Q: The target is a YgiT-type zinc finger domain protein from Bacillales.

Target sequence: MRKWCSCGSEMKIRLSTVIYSGRVEIDNVPIYSCPACNRNEVFPEVKPDLTGLIVKLGEKPPRQSFSFSEWSEWADLLLQAGMGGKEPDAREVERLVEERVNALLDQHLLAQSLGDVGWQEELRSRLSQITRRTPNT

Starting minibinder: SERRAIRRFYRIIARLYKRASPAQREALKRYVSLVMEAFASGELDPEGISEEELEEGFREGLEVAEARAQ

Co-folded model of the target and the binder:
Amino acid sequence: MRKWCSCGSEMKIRLSTVIYSGRVEIDNVPIYSCPACNRNEVFPEVKPDLTGLIVKLGEKPPRQSFSFSEWSEWADLLLQAGMGGKEPDAREVERLVEERVNALLDQHLLAQSLGDVGWQEELRSRLSQITRRTPNT
Amino acid sequence: SERRAIRRFYRIIARLYKRASPAQREALKRYVSLVMEAFASGELDPEGISEEELEEGFREGLEVAEARAQ
């Protein structure tokens, strides 16, 4: 999870608000933020989910506000990690991802043993979001 | 150990699932997600929570869900 800005500083992991079409406030979007030059970059790992959400909203959505954590396992993980009032660094984020993946795999085994196909599909989707690799970082 | 405690938690959930109606099973899935998030954040200690506390938390969650459906 460590990422360096082109200026050489290590970027911080944060949650930010994205405004779409001047009408929609999407809270809790994971970003990398450079403390030295203030450049921001949306997590490459969440771009597919954010793009999908924007497509669903359409070109002229009604004015609204909601949390990206409802659509993104990453956003949910980082939101929960920040509830103690401290922003996690890259090492803590890596630890929390491993814990989340293990928890999801355990739940998937449980869902499989119970024959709950819908729950298995939900868990696979959540795992895909948090384990997806994006080479353009 | 924490791993043993989490396995015990899942065994309790399986028992509740088998007794639950279809609607209660959907609520149970939400409850499992909330508890696992609380374990990860440190809000709940997997080794420190009893079967009775887990069942009571689930029952309370069902009451909240039923109230919101009205």
């Amino acid at each position: 999870m460590r990422k360096w800005c082109s200026c050489g500083s290590e970027m911080k992991i944060r949650l930010s608000t994205v405004i779409y079409s001047g009408r929609v406030e999407i809270d809790n979007v994971p970003i990398y933020s450079c403390p030295a030059c203030n450049r921001n970059e949306v997590f490459p790992e969440v771009k597919p989910d954010l793009t999908g959400l924007i497509v669903k909203l359409g070109e002229k959505p009604p004015r609204q506000s909601f949390s990206f954590s409802e659509w993104s396992e990453w956003a949910d993980l980082l939101l929960q990690a920040g509830m103690g009032g401290k922003e996690p660094d890259a090492r803590e984020v890596e630890r929390l991802v491993e814990e989340r993946v293990n928890a999801l795999l355990d739940q998937h085994l449980l869902a499989q043993s119970l024959g709950d196909v819908g729950w298995q599909e939900e868990l696979r989707s959540r795992l895909s979001q948090i384990t997806r690799r994006t080479p353009n970082t | 150990s924490e791993r043993r405690a989490i396995r015990r938690f899942y065994r309790i959930i399986a028992r509740l699932y088998k007794r639950a109606s279809p609607a209660q099973r959907e609520a149970l899935k939400r409850y499992v997600s909330l508890v696992m998030e609380a374990f990860a954040s440190g809000e709940l200690d997997p080794e420190g929570i009893s079967e009775e506390e887990l069942e009571e938390g689930f029952r309370e969650g069902l009451e909240v869900a039923e109230a919101r459906a009205q």

A: All structures and binding effects here are computed, so experiments might show something different.

Q: What happens with Ile13 to Phe, Tyr17 to Trp and Lys29 to Ala in the binder?

A: The modelled interface deteriorates sharply, leaving no reliable placement for the binder. Originally, Ile13 rests on target Leu110, while Tyr17 lies against target Leu114 and Asp116 and hydrogen-bonds to the latter. Lys29 forms a salt bridge with that same aspartate and touches target Trp119. The mutations enlarge two contact residues and remove a charge, but their effects cannot be separated.

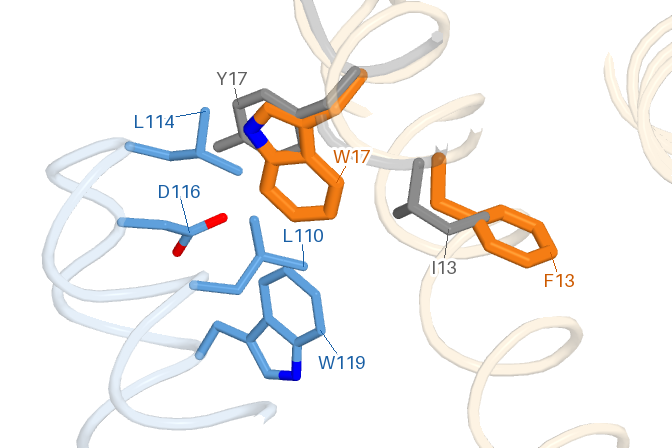
Tyr17 to Trp and Ile13 to Phe, overlaid on the earlier pose with target Leu110, Leu114, Asp116 and Trp119; old side chains are gray, new ones orange and target residues blue. In every panel, a dashed line is a polar contact in that particular model; the text follows the consensus of the predictions, so the two can differ.

Q: What about Arg3 to Tyr, Tyr17 to Phe and Lys18 to Val, all in the first helix?

A: These are predicted to diminish binding greatly, and no dependable complex emerges. Arg3 has no lasting contact to lose, and Lys18 only grazes target Leu114. Phe17 lacks the hydroxyl for bonding to target Asp116, which makes it a plausible cause, though an unproven one.

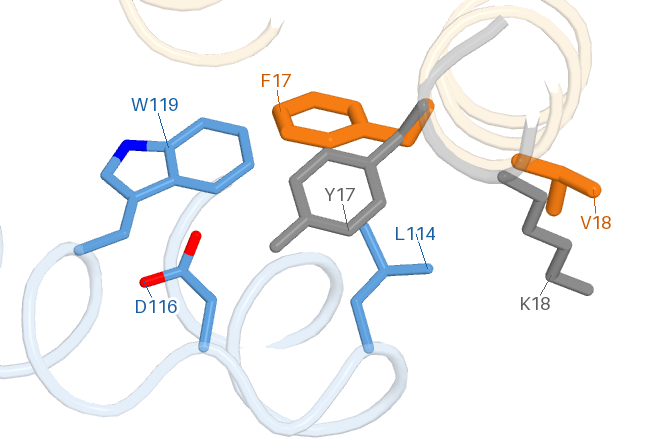
Tyr17 to Phe and Lys18 to Val, overlaid on the earlier pose with target Leu114, Asp116 and Trp119.

Q: And Ala14 to Leu alone?

A: The modelled interface deteriorates badly, with the binder's position now uncertain. Ala14 lightly brushes target Leu110 and Leu114. Another leucine would seem a natural partner, but its branched shape may not fit the space.

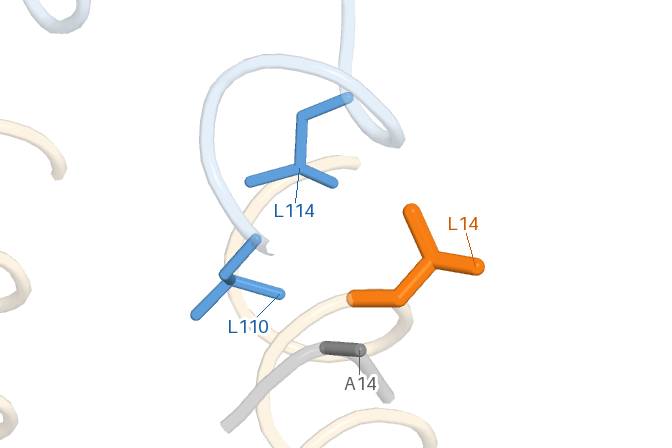
Ala14 to Leu, with target Leu110 and Leu114.

Q: How does Ile13 to Glu fare?

A: It is predicted to diminish binding severely, and no trustworthy pose remains. Ile13 makes a hydrophobic contact with target Leu110. Putting a carboxylate there probably costs favorable interactions with water and offers little in return.

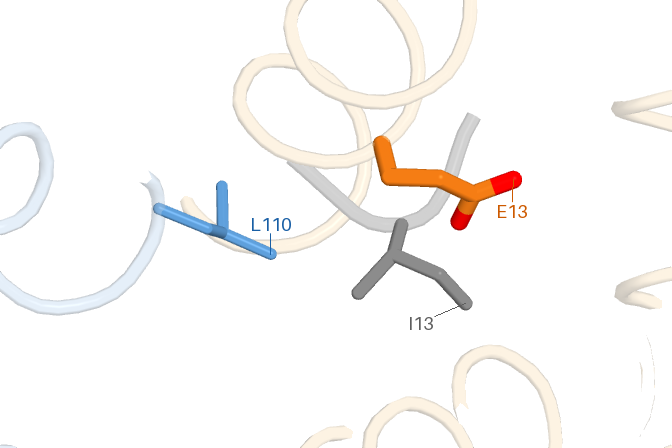
Ile13 to Glu, with target Leu110.

Q: What does Tyr17 to Val do?

A: The modelled interface deteriorates so much that the binder has no clear docking position. Valine is probably too short to cover target Leu114 and Asp116 as the ring does, and its side chain cannot hydrogen-bond.

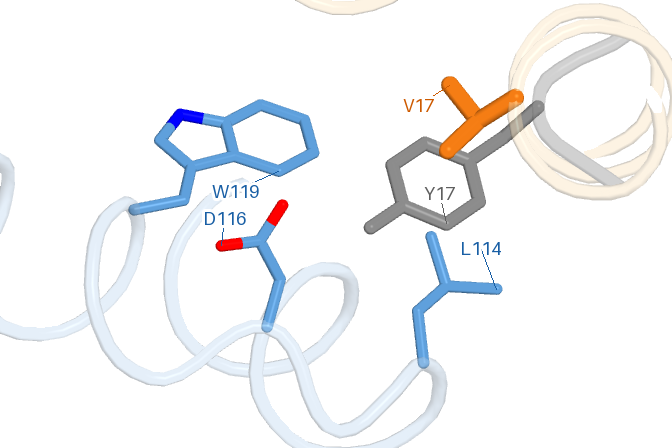
Tyr17 to Val, overlaid on the earlier pose with target Leu114, Asp116 and Trp119.

Q: Suppose Tyr10 to Phe, Tyr17 to Glu and Glu37 to Arg come together?

A: That variant is predicted to diminish binding heavily, again without a credible pose. Tyr10 originally leans on target Asp106, Gln107 and Leu110. Arg37 might relieve the repulsion between Glu37 and target Asp76, but Glu17 would put a new negative charge beside target Asp116. No single mutation can be blamed.

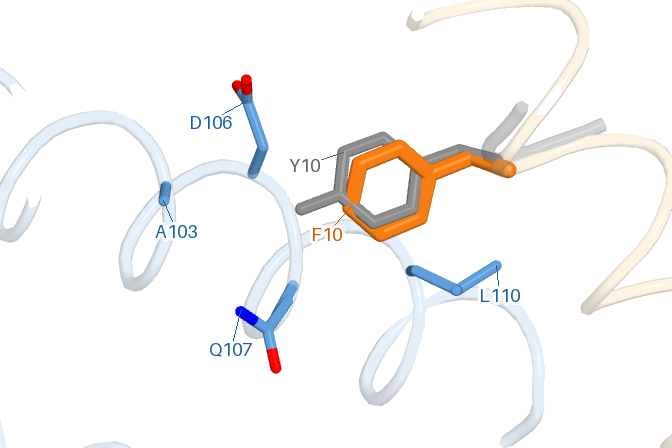
Tyr10 to Phe, overlaid on the earlier pose with target Ala103, Asp106, Gln107 and Leu110.

Q: What follows from Glu26 to Arg, Val32 to Ile and Val64 to Ala?

A: Predicted binding is essentially unchanged, so the starting sequence remains the best design so far. Positions 26 and 64 have no consistent target contact before or after. In the second helix, Ile32 keeps valine's contact with target Gln107 and also reaches Trp119, while binder Met36 leaves target Ala103. The gain and loss may cancel.

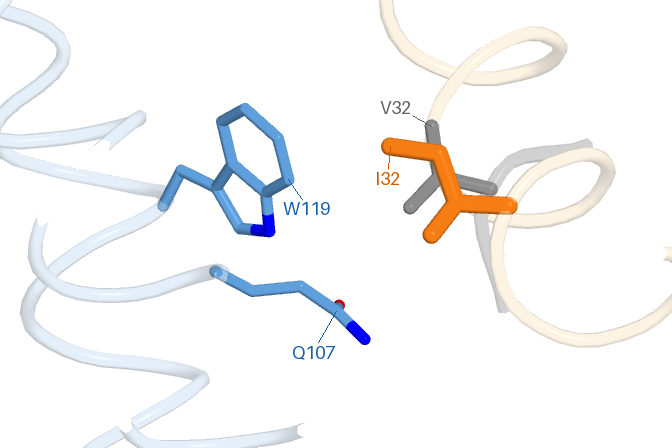
Val32 to Ile, with target Gln107 and Trp119.

Q: What about Ala14 to Lys?

A: The modelled interface improves, and this becomes the best design so far. Where alanine hardly reaches, lysine lies against target Leu110 and Leu114 and hydrogen-bonds to Ser113. Unlike leucine, it has a slender, flexible chain with a polar tip, which may let it serve both kinds of neighbor. Elsewhere, binder Tyr10 bonds to the backbone of target Asp106 and binder Val32 meets target Trp119, though Met36 loses its contact with target Ala103.

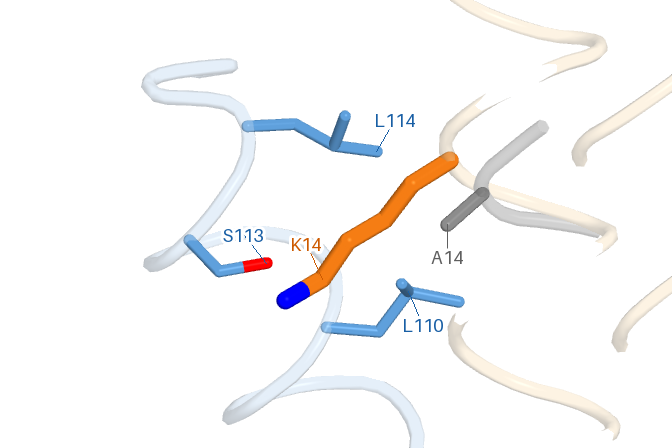
Ala14 to Lys, with target Leu110, Ser113 and Leu114.

Q: With Lys14 carried forward, what does Ser33 to Phe do?

A: It is predicted to diminish binding. In this design, Ser33 only skims target Gln107 and Arg126, whereas phenylalanine presses against both and against Arg100. However, binder Tyr10 and Lys14 lose their hydrogen bonds, and Val32 parts from target Trp119. A bulky nonpolar ring in this polar patch may nudge the binder out of place.

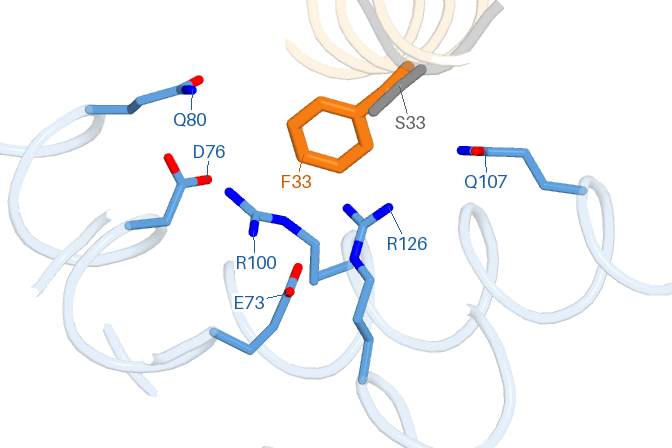
Ser33 to Phe, with target Glu73, Asp76, Gln80, Arg100, Gln107 and Arg126.

Q: And Tyr10 to Arg, Tyr17 to Trp and Glu63 to Arg?

A: The modelled interface holds about level, and the mutations are not kept. Arg10 trades tyrosine's backbone hydrogen bond for a salt bridge with target Asp106 and still touches Leu110. Trp17 loses the hydrogen bond to target Asp116 but covers Leu114, Asp116 and Trp119. Position 63 stays out of contact, while binder Lys14 lets go of target Leu110 and Ser113. Tryptophan is therefore tolerable at 17 in this combination, perhaps because its broad ring compensates.

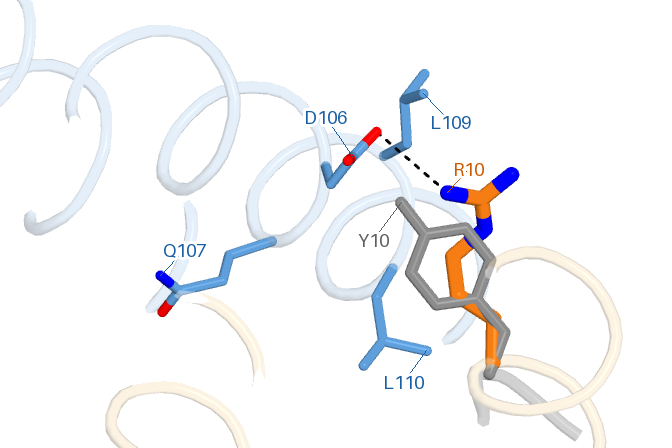
Tyr10 to Arg, with target Asp106, Gln107, Leu109 and Leu110.

Q: How does Tyr17 to Leu compare with the best design so far?

A: A steep deterioration of the modelled interface leaves the binding pose unresolved. Leucine is hydrophobic, but offers neither tyrosine's flat surface against target Leu114 nor its hydrogen bond to Asp116. As with valine, hydrophobicity alone seems insufficient.

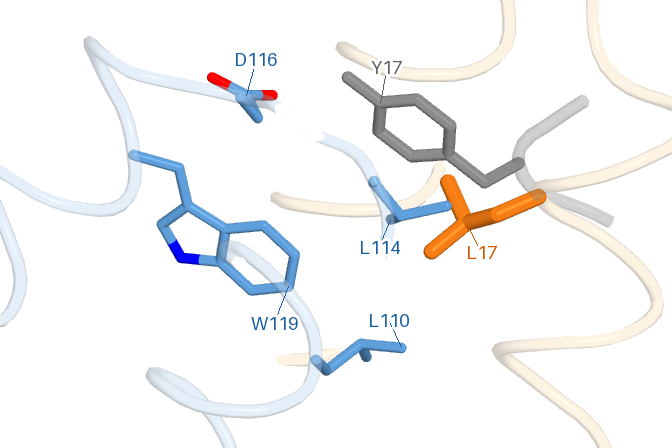
Tyr17 to Leu, with target Leu110, Leu114, Asp116 and Trp119.

Q: What about Lys14 to Tyr?

A: This is predicted to diminish binding drastically, with no convincing complex. A rigid ring presumably cannot follow lysine's path across target Leu110 and Leu114 to Ser113. Together with the leucine result, this suggests that position 14 accepts length more readily than width.

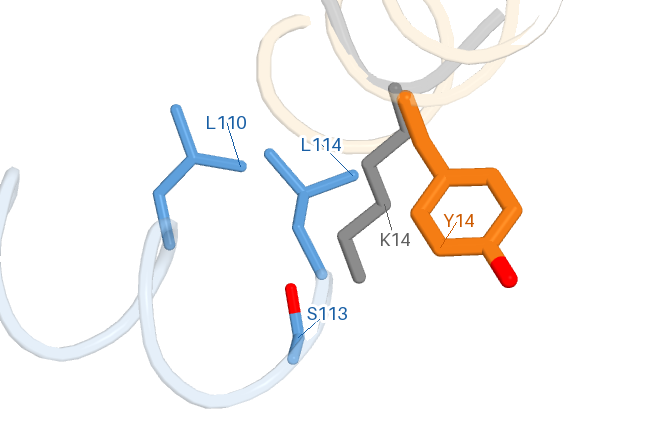
Lys14 to Tyr, with target Leu110, Ser113 and Leu114.

Q: And Ser33 to Asp?

A: It is predicted to boost binding, giving a new best design so far. Aspartate turns serine's faint contact with target Arg126 into a salt bridge, although it also sits near the negative Glu122. Binder Arg30 now pairs with that glutamate, possibly easing the repulsion. Binder Lys18 gains contact with target Leu114, and Tyr10 gains Gln107 while losing Leu110 and its backbone bond. Val32 loses target Trp119. A small, complementary charge appears to suit this site better than phenylalanine's bulk.

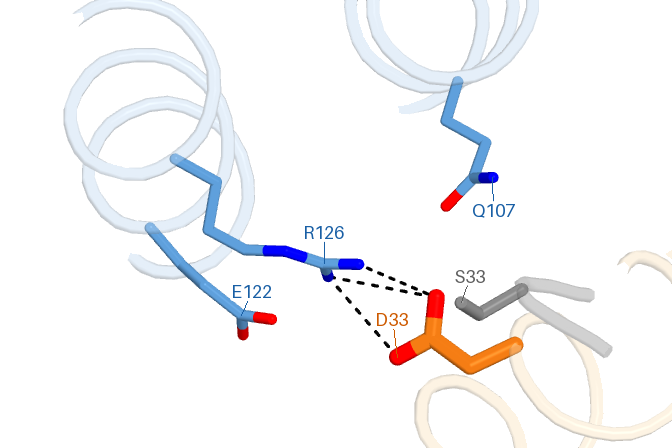
Ser33 to Asp, with target Gln107, Glu122 and Arg126.

Q: Keeping Lys14 and Asp33, what comes of Glu2 to Tyr, Tyr10 to Asn and Glu37 to Gln?

A: The modelled interface improves greatly, and all three mutations enter the best design so far. Tyr2 just brushes target Asp106, where Glu2 has no regular contact. Asn10 sits against target Leu110 in place of tyrosine's Asp106 and Gln107. Gln37 rests on target Arg100, whereas Glu37 touches Gln80.

Around them, binder Asp33 gains a hydrogen bond to target Gln107 and is no longer close to Glu122. Val32 regains target Trp119, while binder Tyr17 loses that contact and Lys18 leaves target Leu114. A smaller residue at 10 and less negative charge may help the helices settle, but none of the mutations is isolated.

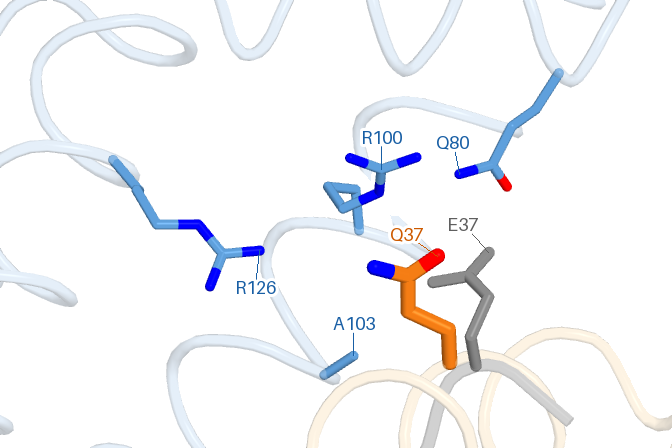
Glu37 to Gln, with the old binder overlaid on the new pose and target Gln80, Arg100, Ala103 and Arg126 drawn.

Q: What does Tyr17 to Leu do in this background?

A: It is predicted to diminish binding, though less drastically than before. Leu17 only grazes target Leu114 and Trp119, and the hydrogen bond to Asp116 disappears. Binder Arg30 loses its salt bridge with target Glu122, along with its unfavorable proximity to Arg126, while binder Ile6 meets target Asp106. The rest of the interface may now cushion the loss, but tyrosine is still preferred.

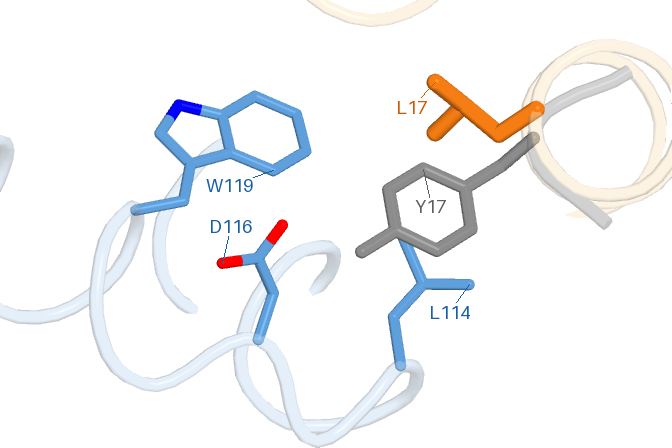
Tyr17 to Leu, with target Leu114, Asp116 and Trp119.

Q: And Ala40 to Met?

A: Predicted binding stays about the same, so Ala40 is retained. Alanine touches target Glu99, and methionine extends to Asn102 and Ala103 as well. Binder Tyr2 also gains a hydrogen bond to target Asp106. The contacts do not explain why these additions bring no benefit.

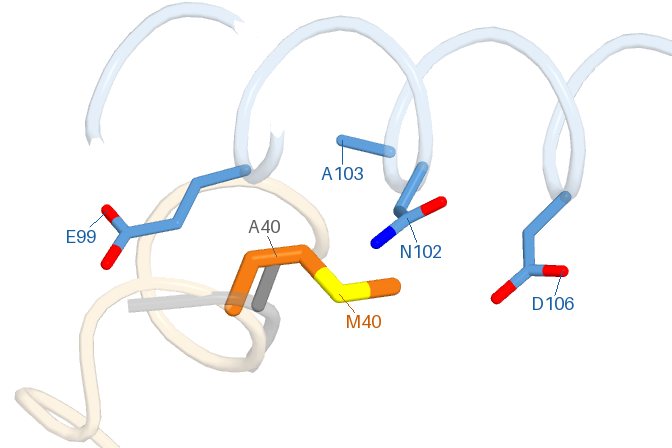
Ala40 to Met, with target Glu99, Asn102, Ala103 and Asp106.

Q: Which design is best overall?

A: It is the variant combining Glu2 to Tyr, Tyr10 to Asn, Ala14 to Lys, Ser33 to Asp and Glu37 to Gln. Its modelled interface is confidently placed and greatly improved over the start.

Final sequence: SYRRAIRRFNRIIKRLYKRASPAQREALKRYVDLVMQAFASGELDPEGISEEELEEGFREGLEVAEARAQ

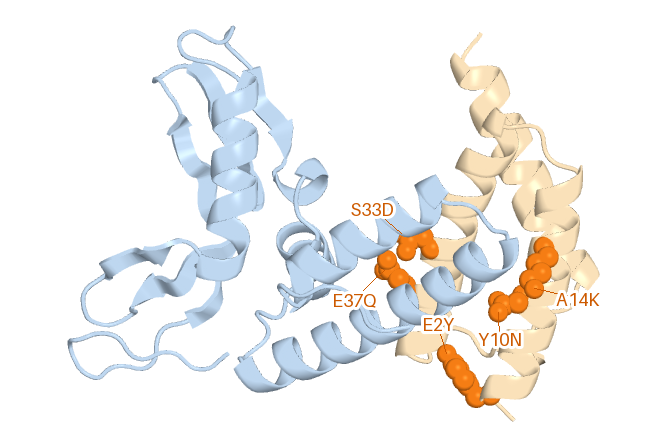
The whole final complex, with the target pale blue, the binder pale orange and side chains that differ from the start as orange spheres.

Q: What does this target want from a binder?

A: The predictions favor a first helix that covers target Leu110 and Leu114. That means hydrophobic Ile13, a slender Lys14 whose tip reaches target Ser113, and Tyr17 bonding to target Asp116. Asn10 also touches target Leu110, but its benefit is seen only in combination.

On the second helix, they favor charge pairing, most clearly binder Asp33 with target Arg126, supported by a hydrogen bond to Gln107. The best model also pairs binder Lys29 with target Asp116 and binder Arg30 with target Glu122. Binder Val32 and Met36 flank target Gln107, with Val32 also touching Trp119, while binder Gln37 and Ala40 rest on target Arg100 and Glu99, respectively.

The predictions argue against a negative charge at 13, leucine or tyrosine at 14, aliphatic replacements at 17 and phenylalanine at 33. Added contact alone, as with Met40, does not ensure better predicted binding.